Improving a nanobody against a VRR-NUC domain-containing protein

The target is a VRR-NUC domain-containing protein, modelled with this sequence: MKETTLEKYLVKEITKLNGLCLKWVAPGTRGVPDRIIIMPEGKTYFVEMKQEKGKLHPLQKYVHRQFENRDHRVYVLWNKEQVNTFIRMVGGTFGD

The binder is a nanobody, numbered sequentially like the target, and starts as: QVQLVESGGGLVQAGGSLRLSCAVSGRTFLVASLGWFRQAPGKEREFVAGIYWEIGETYVADSAKGRFTISRDNAKNSVYLQMDSLKPEDTALYYCAASPQFLGRYWGNEEAYDYWGQGTQVTVSS

Predicted complex (target, then binder):
């Protein structure tokens, strides 16, 4: 599945869960994750989309490490199975 | 950093049971996938079972299906491998490993795991 098709699928599924799946930039900082996801109940997620066998650029790896050093996880999603797993994770906590 | 410490290994007779534990500490929010591997003398390390930390979905290798069960206790930051109907072929050093990513078809790929424990020995006598 192409990266753009997979990203559109992610946007659609997040929207069904009453979330926002926003493309974003940080002026002056290249390599930030592709998407910030805002879910109900104050939950925020960062996602990097990759095509299968795609590698993170060194700058992306550095930026992801900076996020993780501040206790913010960046999910890297390469295929539909991973996207579906992510969707189950963010959607499964609403019912509690 | 994430630290993984295995325990519960030992000597057991064939047909017996053991429960292995993997205690997870440090920045536990980095753990999405946690897997058990084992390495018998002279063999390559192989995947045994895995669990998605927050979701609770499990995956078990064919060699362990019906005999091994993986579970978690998030309150204790621990994952367990219940091993029943043990055979001498199960003798190995068992490792706990973790990844910040959902692994899917990559459960068996050692390079997909960022954090590894030191291992706990399981020896099954005939």

Every structure and binding outcome here is computed, and none is measured.

Round 1. The starting nanobody is our template, the best design so far. What happens when E54D shortens an acidic side chain in its CDR2 loop?

Result: Predicted affinity stays about the same, and the template is unchanged. E54 only grazes target M89, whereas D54 rests against it and forms a salt bridge with target R73. The added contacts bring no evident benefit.

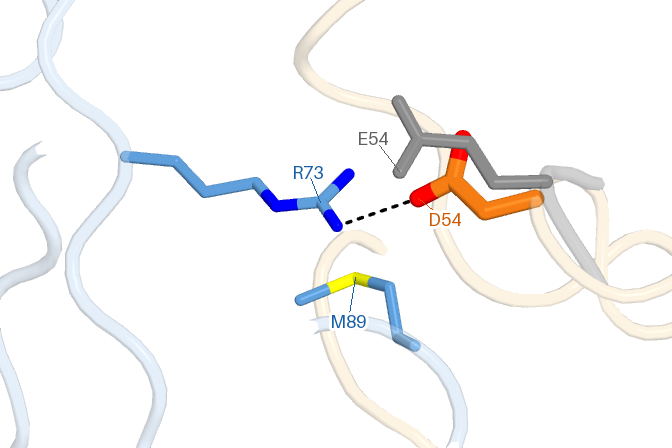
E54D near target R73 and M89, with the old side chain gray, the new one orange and target residues blue. Dashes in these pictures mark polar contacts in a single prediction; the text goes by what most predictions agree on, which may be fewer bonds.

Round 2. What if E54D comes together with A32V in CDR1 and R105G in CDR3?

Result: Predicted affinity rises, and all three substitutions enter the template. A32 scarcely reaches target R73, while the larger valine lies against target R73 and Y75. D54 merely brushes target M89 this time. Glycine at 105 gives up arginine's salt bridge with target E52 and only skims target E81.

Elsewhere, binder F29 gains contact with target E68, binder Q101 meets target W78, and the backbone of binder G104 hydrogen-bonds to target N79. Fuller packing at 32 and a more flexible CDR3 are both plausible causes, but neither is tested alone.

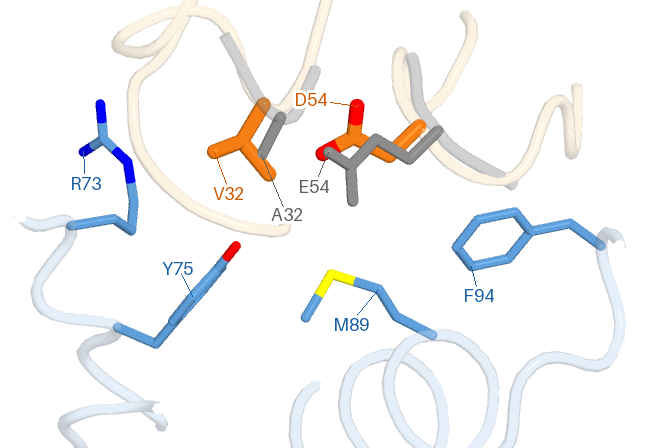
E54D and A32V with target R73, Y75, M89 and F94.

Round 3. How does the binder respond to two hydrophobic exchanges, L30W in CDR1 and I55L in CDR2?

Result: Its predicted affinity falls, so neither is kept. W30 lies against target E68, as leucine does, and adds a backbone hydrogen bond to target R73. Position 55 leaves target M89 for target R88 and F94. Binder F29 and Q101 also lose their contacts with target E68 and W78, respectively. Either substitution could be responsible.

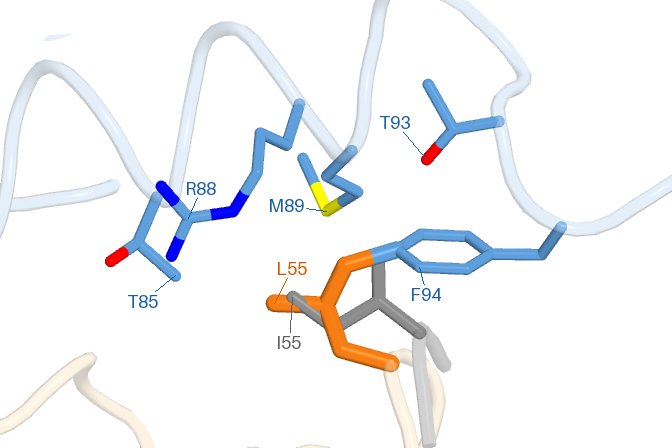
I55L among target T85, R88, M89, T93 and F94.

Round 4. What does an aromatic ring at that CDR2 position, I55Y, do on its own?

Result: Predicted affinity falls sharply, and isoleucine stays. Tyrosine keeps the contact with target M89 and also reaches target R88, but packing is lost between binder E57 and target R88, binder R27 and target N69, and binder Q101 and target W78. Losses across all three loops suggest that the bulky ring shifts how the whole nanobody sits.

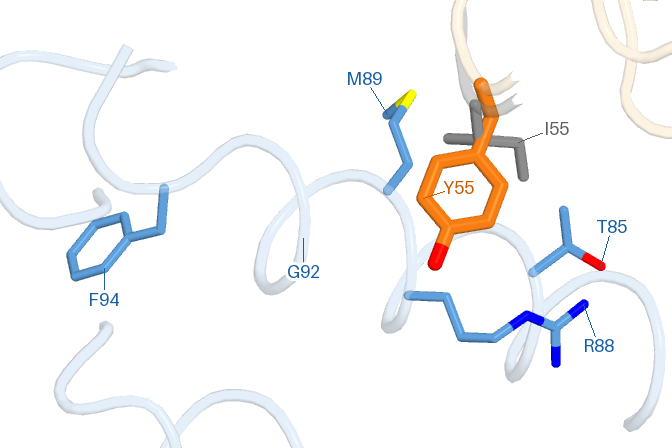
I55Y among target T85, R88, M89, G92 and F94.

Round 5. What follows when G105S adds a small polar side chain to CDR3?

Result: There is a fall in predicted affinity, and the template keeps glycine. Both residues only skim target E81. With serine, however, binder G104 loses its backbone hydrogen bond to target N79, and binder E57 and Q101 stop packing against target R88 and W78. Glycine can adopt backbone angles that are awkward for other residues, and this loop may depend on that freedom.

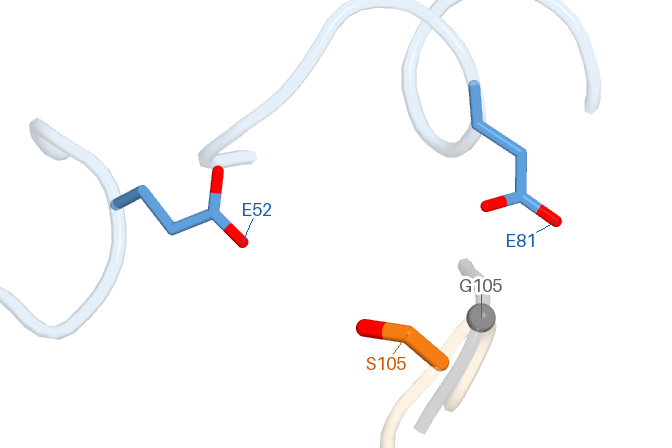
G105S near target E52 and E81.

Round 6. What about P100N, which exchanges a rigid proline in CDR3 for an amide side chain?

Result: Predicted affinity rises, and N100 joins the template. Proline has no lasting contact with the target, whereas asparagine hydrogen-bonds to target E68. Binder V31 gains a backbone hydrogen bond to target R73, and binder Y106 takes over from binder Q101 against target W78. An amide is a natural donor to a carboxylate, which probably helps, although releasing proline's constraint may also matter.

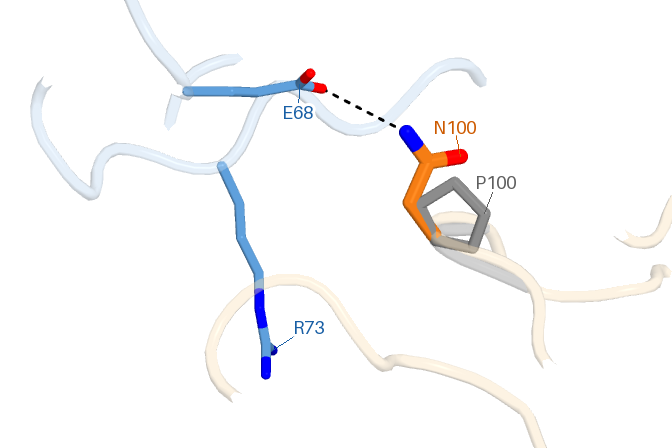
P100N beside target E68 and R73.

Round 7. What do you expect from trimming two side chains, with L30V in CDR1 and W107G in CDR3?

Result: Predicted affinity falls steeply, and both are dropped. The shorter valine loses leucine's contact with target E68, while position 107 has no steady target contact before or after. Binder Y106 trades its hydrogen bond to target E52 for packing against target K53. Binder F102 loses its packing against target Q82, and binder G104 its bond to target N79. The tryptophan may support the shape of CDR3, but its effect cannot be separated from that of L30V.

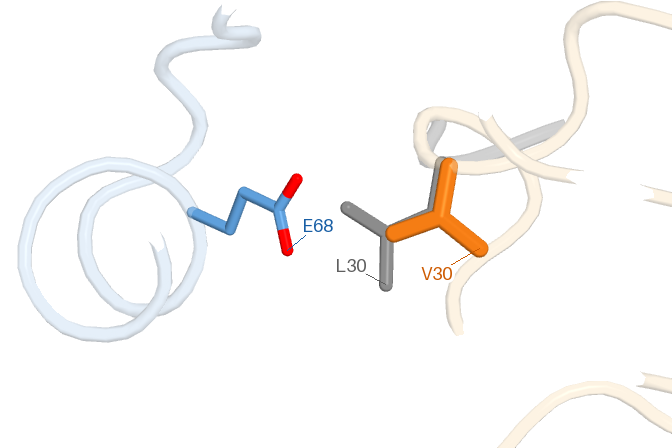
L30V beside target E68.

Round 8. And if W107G is paired with F102L, also in CDR3?

Result: Predicted affinity falls, leaving the template as it is. F102 nestles among target Y75, Q82, T85, F86 and M89, where a strand meets a helix. Leucine keeps much of this, including a backbone hydrogen bond to target Q82, but no longer packs against that residue or target M89. It may fill the site less well, though W107G, again without steady target contact, could share the cost.

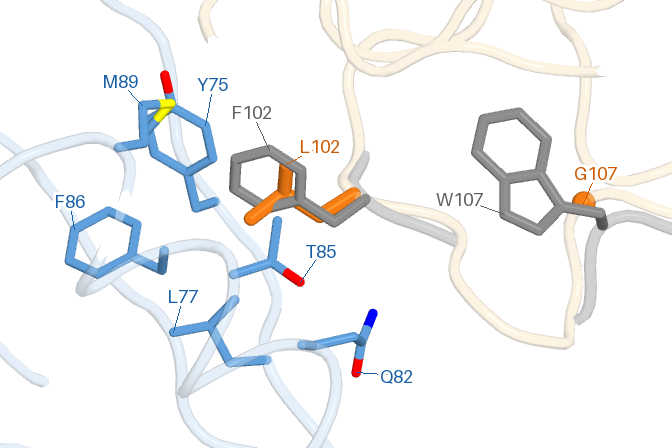
F102L and W107G with target Y75, Q82, T85, F86 and M89.

Round 9. How does W107G fare alongside F29S, which replaces a CDR1 ring with a small polar group?

Result: This pair lowers predicted affinity and is set aside. F29 lies against target D71 and R73, with a backbone hydrogen bond to the latter. Serine keeps that bond and the D71 contact, and even hydrogen-bonds to D71, but loses the packing against R73. Position 107 still has no steady partner on the target. Either the missing ring at 29 or the missing tryptophan could explain the fall.

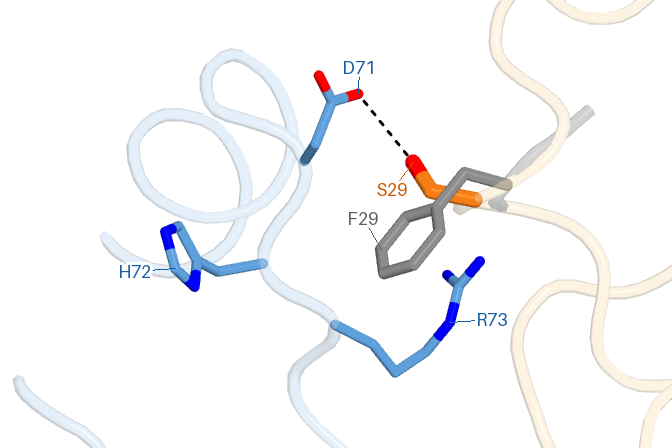
F29S beside target D71, H72 and R73.

Round 10. What happens when D54G removes a charge from CDR2 and Y106F removes a hydroxyl from CDR3?

Result: Predicted affinity rises, and the pair is carried into the template. D54, which by now forms a salt bridge with target R73, gives way to a glycine that just brushes target G95. F106 loses tyrosine's hydrogen bond to target E52 but stays against target W78. Binder Q101 regains that tryptophan too, and binder G104 adds a backbone hydrogen bond to target Q82.

Meanwhile, binder R27 and V31 lose hydrogen bonds to target N69 and R73, and binder F102 loses packing against target Q82. Polar groups must shed water to pair up, so the lost bonds may be worth less than a closer CDR3 fit. Neither substitution can take the credit alone.

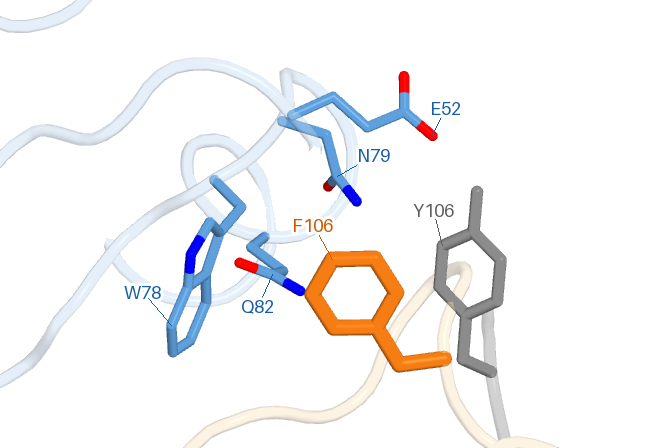
Y106F among target E52, W78, N79 and Q82.

Round 11. What comes of combining I55L in CDR2 with F102Y and G105N in CDR3?

Result: A large fall in predicted affinity rules out the combination. In the template, I55 contacts target M89 and F94, F102 sits among target Y75, T85, F86 and M89, and the G105 backbone hydrogen-bonds to target E81. The variant cannot be placed reliably on the target, so there are no new contacts to explain the fall.

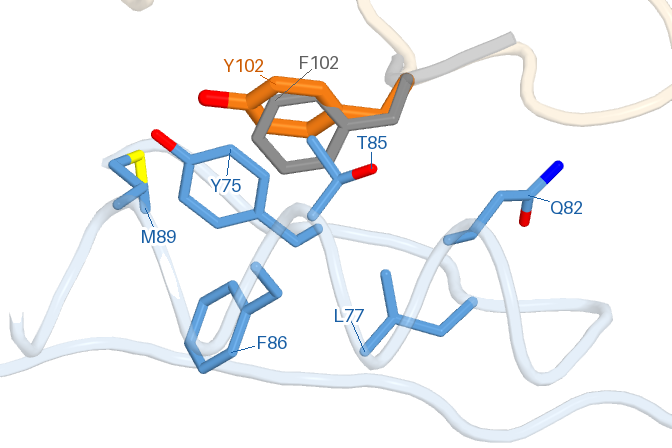
F102Y, laid onto the template's pose, among target Y75, L77, T85, F86 and M89.

Round 12. How about putting proline into CDR1 with L30P and leucine into CDR3 with G104L?

Result: Predicted affinity falls far below the template's, and neither is retained. L30 normally rests against target E68, and the G104 backbone bonds to target N79 and Q82. The variant's binding position is uncertain. Proline might distort CDR1, or leucine might crowd a close backbone approach, but both ideas are conjecture.

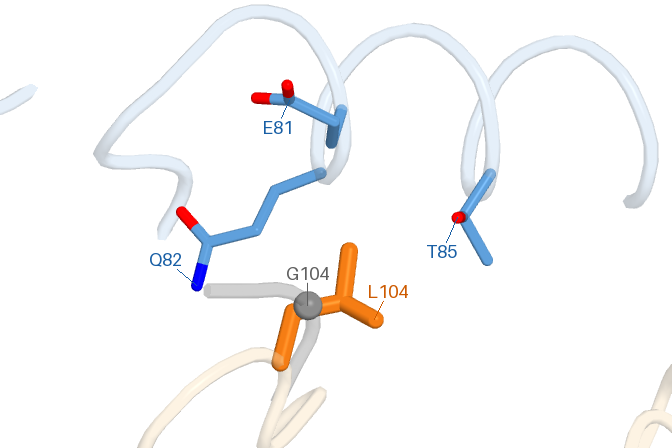
G104L near target E81, Q82 and T85.

Round 13. What if CDR3 gains a positive charge through N100R and a hydrophobic side chain through G105L?

Result: Predicted affinity falls heavily, and the template stands. R100 packs against target E68 and forms a salt bridge in place of asparagine's hydrogen bond. L105 loses glycine's backbone bond to target E81. Binder R27 gains contact with target N69, but binder F29 loses packing against target H72 and R73, as does binder Q101 against target W78. The salt bridge apparently cannot offset the disturbance from one or both larger side chains.

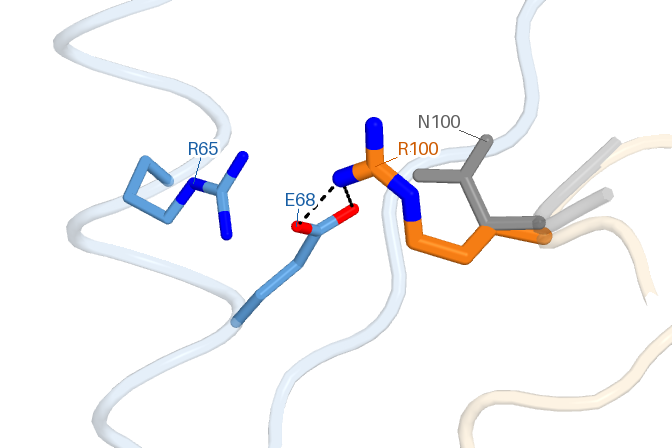
N100R near target R65 and E68.

Round 14. Where do E57D in CDR2 and F106P in CDR3 take the design?

Result: Predicted affinity falls sharply, so both are discarded. D57 preserves the salt bridge with target R88, but P106 loses the ring's contact with target W78. Binder Q101 also leaves that tryptophan, binder G104 loses its bond to target Q82, and binder I55 shifts from target F94 to R88. A disrupted CDR3 seems likely, although the shorter acid may contribute.

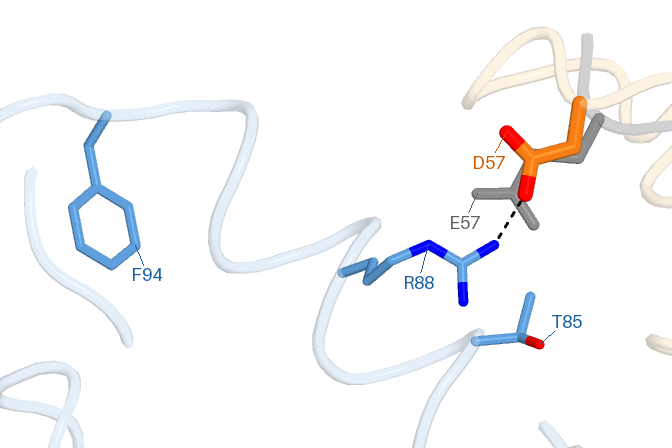
E57D near target T85, R88 and F94.

Round 15. What happens if G54E, G105R and F106Y restore three of the starting residues?

Result: The fall in predicted affinity is large, and none is adopted. E54 forms a salt bridge with target R73 and touches target M89. R105 and Y106 turn from target E81 and W78 to target E52, making a salt bridge and a hydrogen bond. Binder Q101 loses target W78, and binder G104 loses its bonds to target N79 and Q82. These charge pairs seem a poor exchange for the template's close CDR3 fit.

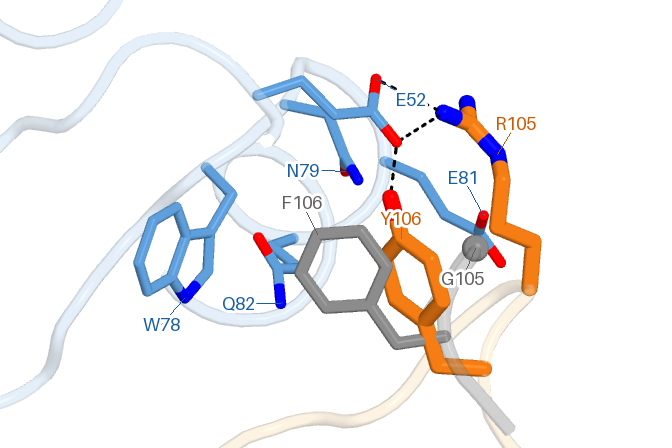
F106Y and G105R with target E52, W78, N79, E81 and Q82.

Round 16. What is the effect of changing two phenylalanines, with F29I in CDR1 and F102Y in CDR3?

Result: Predicted affinity falls a long way, and both phenylalanines remain. In the template, F29 covers target D71, H72 and R73, while F102 occupies the largely hydrophobic site around target F86. No trustworthy arrangement emerges for the variant. This is true of both designs containing F102Y, hinting that the site resists a hydroxyl, but that substitution is never tested alone.

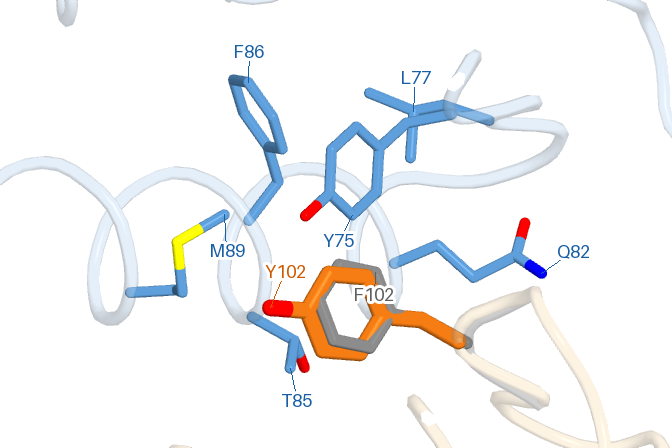
F102Y among target Y75, L77, Q82, T85, F86 and M89.

Round 17. What does F106L, exchanging an aromatic side chain for an aliphatic one in CDR3, do by itself?

Result: Predicted affinity falls, and F106 stays. Leucine fails to hold the contact with target W78. Binder Q101 loses it as well, binder G104 loses its bond to target Q82, and binder F29 slips off target H72. Hydrophobicity alone appears insufficient here, and a broad ring probably helps seat the loop.

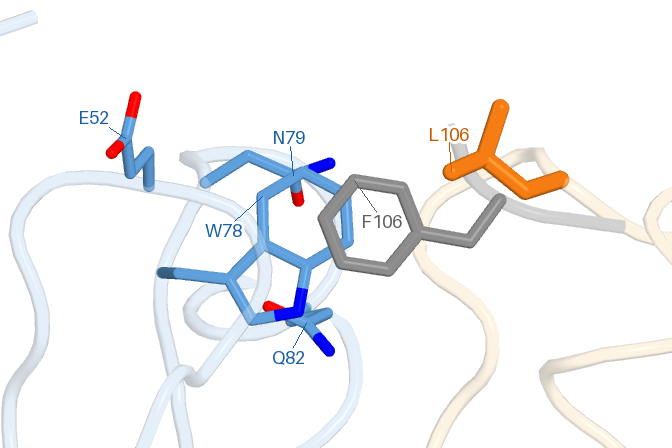
F106L among target E52, W78, N79 and Q82.

Round 18. And what about F29M, which puts a flexible hydrophobic chain in place of the CDR1 ring?

Result: Predicted affinity is essentially unchanged, and the template keeps F29. Methionine retains the packing against target D71 and the backbone bond to target R73, but stops packing against target H72 and R73. Binder F102 gains contact with target Q82. An aromatic ring therefore seems dispensable at 29.

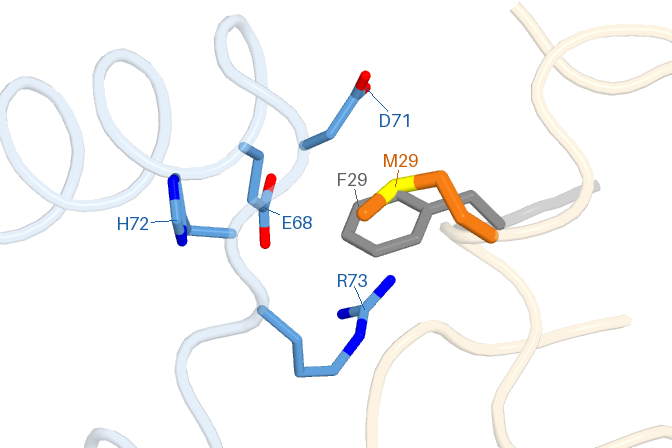
F29M near target E68, D71, H72 and R73.

The best design overall is the template from round 10, carrying A32V, E54G, P100N, R105G and Y106F. Its predicted affinity is far above that of the start, and its interface is modelled with confidence.

Its sequence is: QVQLVESGGGLVQAGGSLRLSCAVSGRTFLVVSLGWFRQAPGKEREFVAGIYWGIGETYVADSAKGRFTISRDNAKNSVYLQMDSLKPEDTALYYCAASNQFLGGFWGNEEAYDYWGQGTQVTVSS

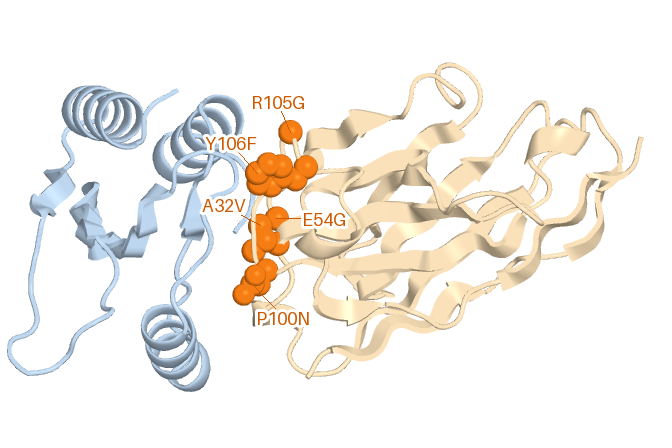
The whole final complex, with the target pale blue, the binder pale orange and side chains that differ from the start as orange spheres.

What, then, does this target want from a binder? The predictions favor a closely seated CDR3. Binder F102 fills the site formed by target Y75, T85, F86 and M89, and an aromatic ring at 106 meets target W78. Binder Q101, never varied, hydrogen-bonds to the backbone of target V74 and V76, while asparagine at 100 pairs with target E68. Glycines at 104 and 105 appear to let the binder's backbone reach target N79, E81 and Q82.

In CDR1, the predictions favor phenylalanine or methionine at 29 against target D71, leucine at 30 against target E68, and valine at 32 against target R73. In CDR2, they favor isoleucine at 55 against target M89 and F94, with binder Y52 resting on target T85 and no need for an acid at 54. Binder R27 and E57 keep salt bridges with target D71 and R88.

The predictions argue against tyrosine at binder position 55, a side chain at 105, and losing the ring at 106. They also disfavor replacing binder L30, F102, G104 or W107, although that evidence comes only from combined substitutions. Above all, they give no reason to pursue an extra salt bridge at the expense of the fit of CDR3 against the target.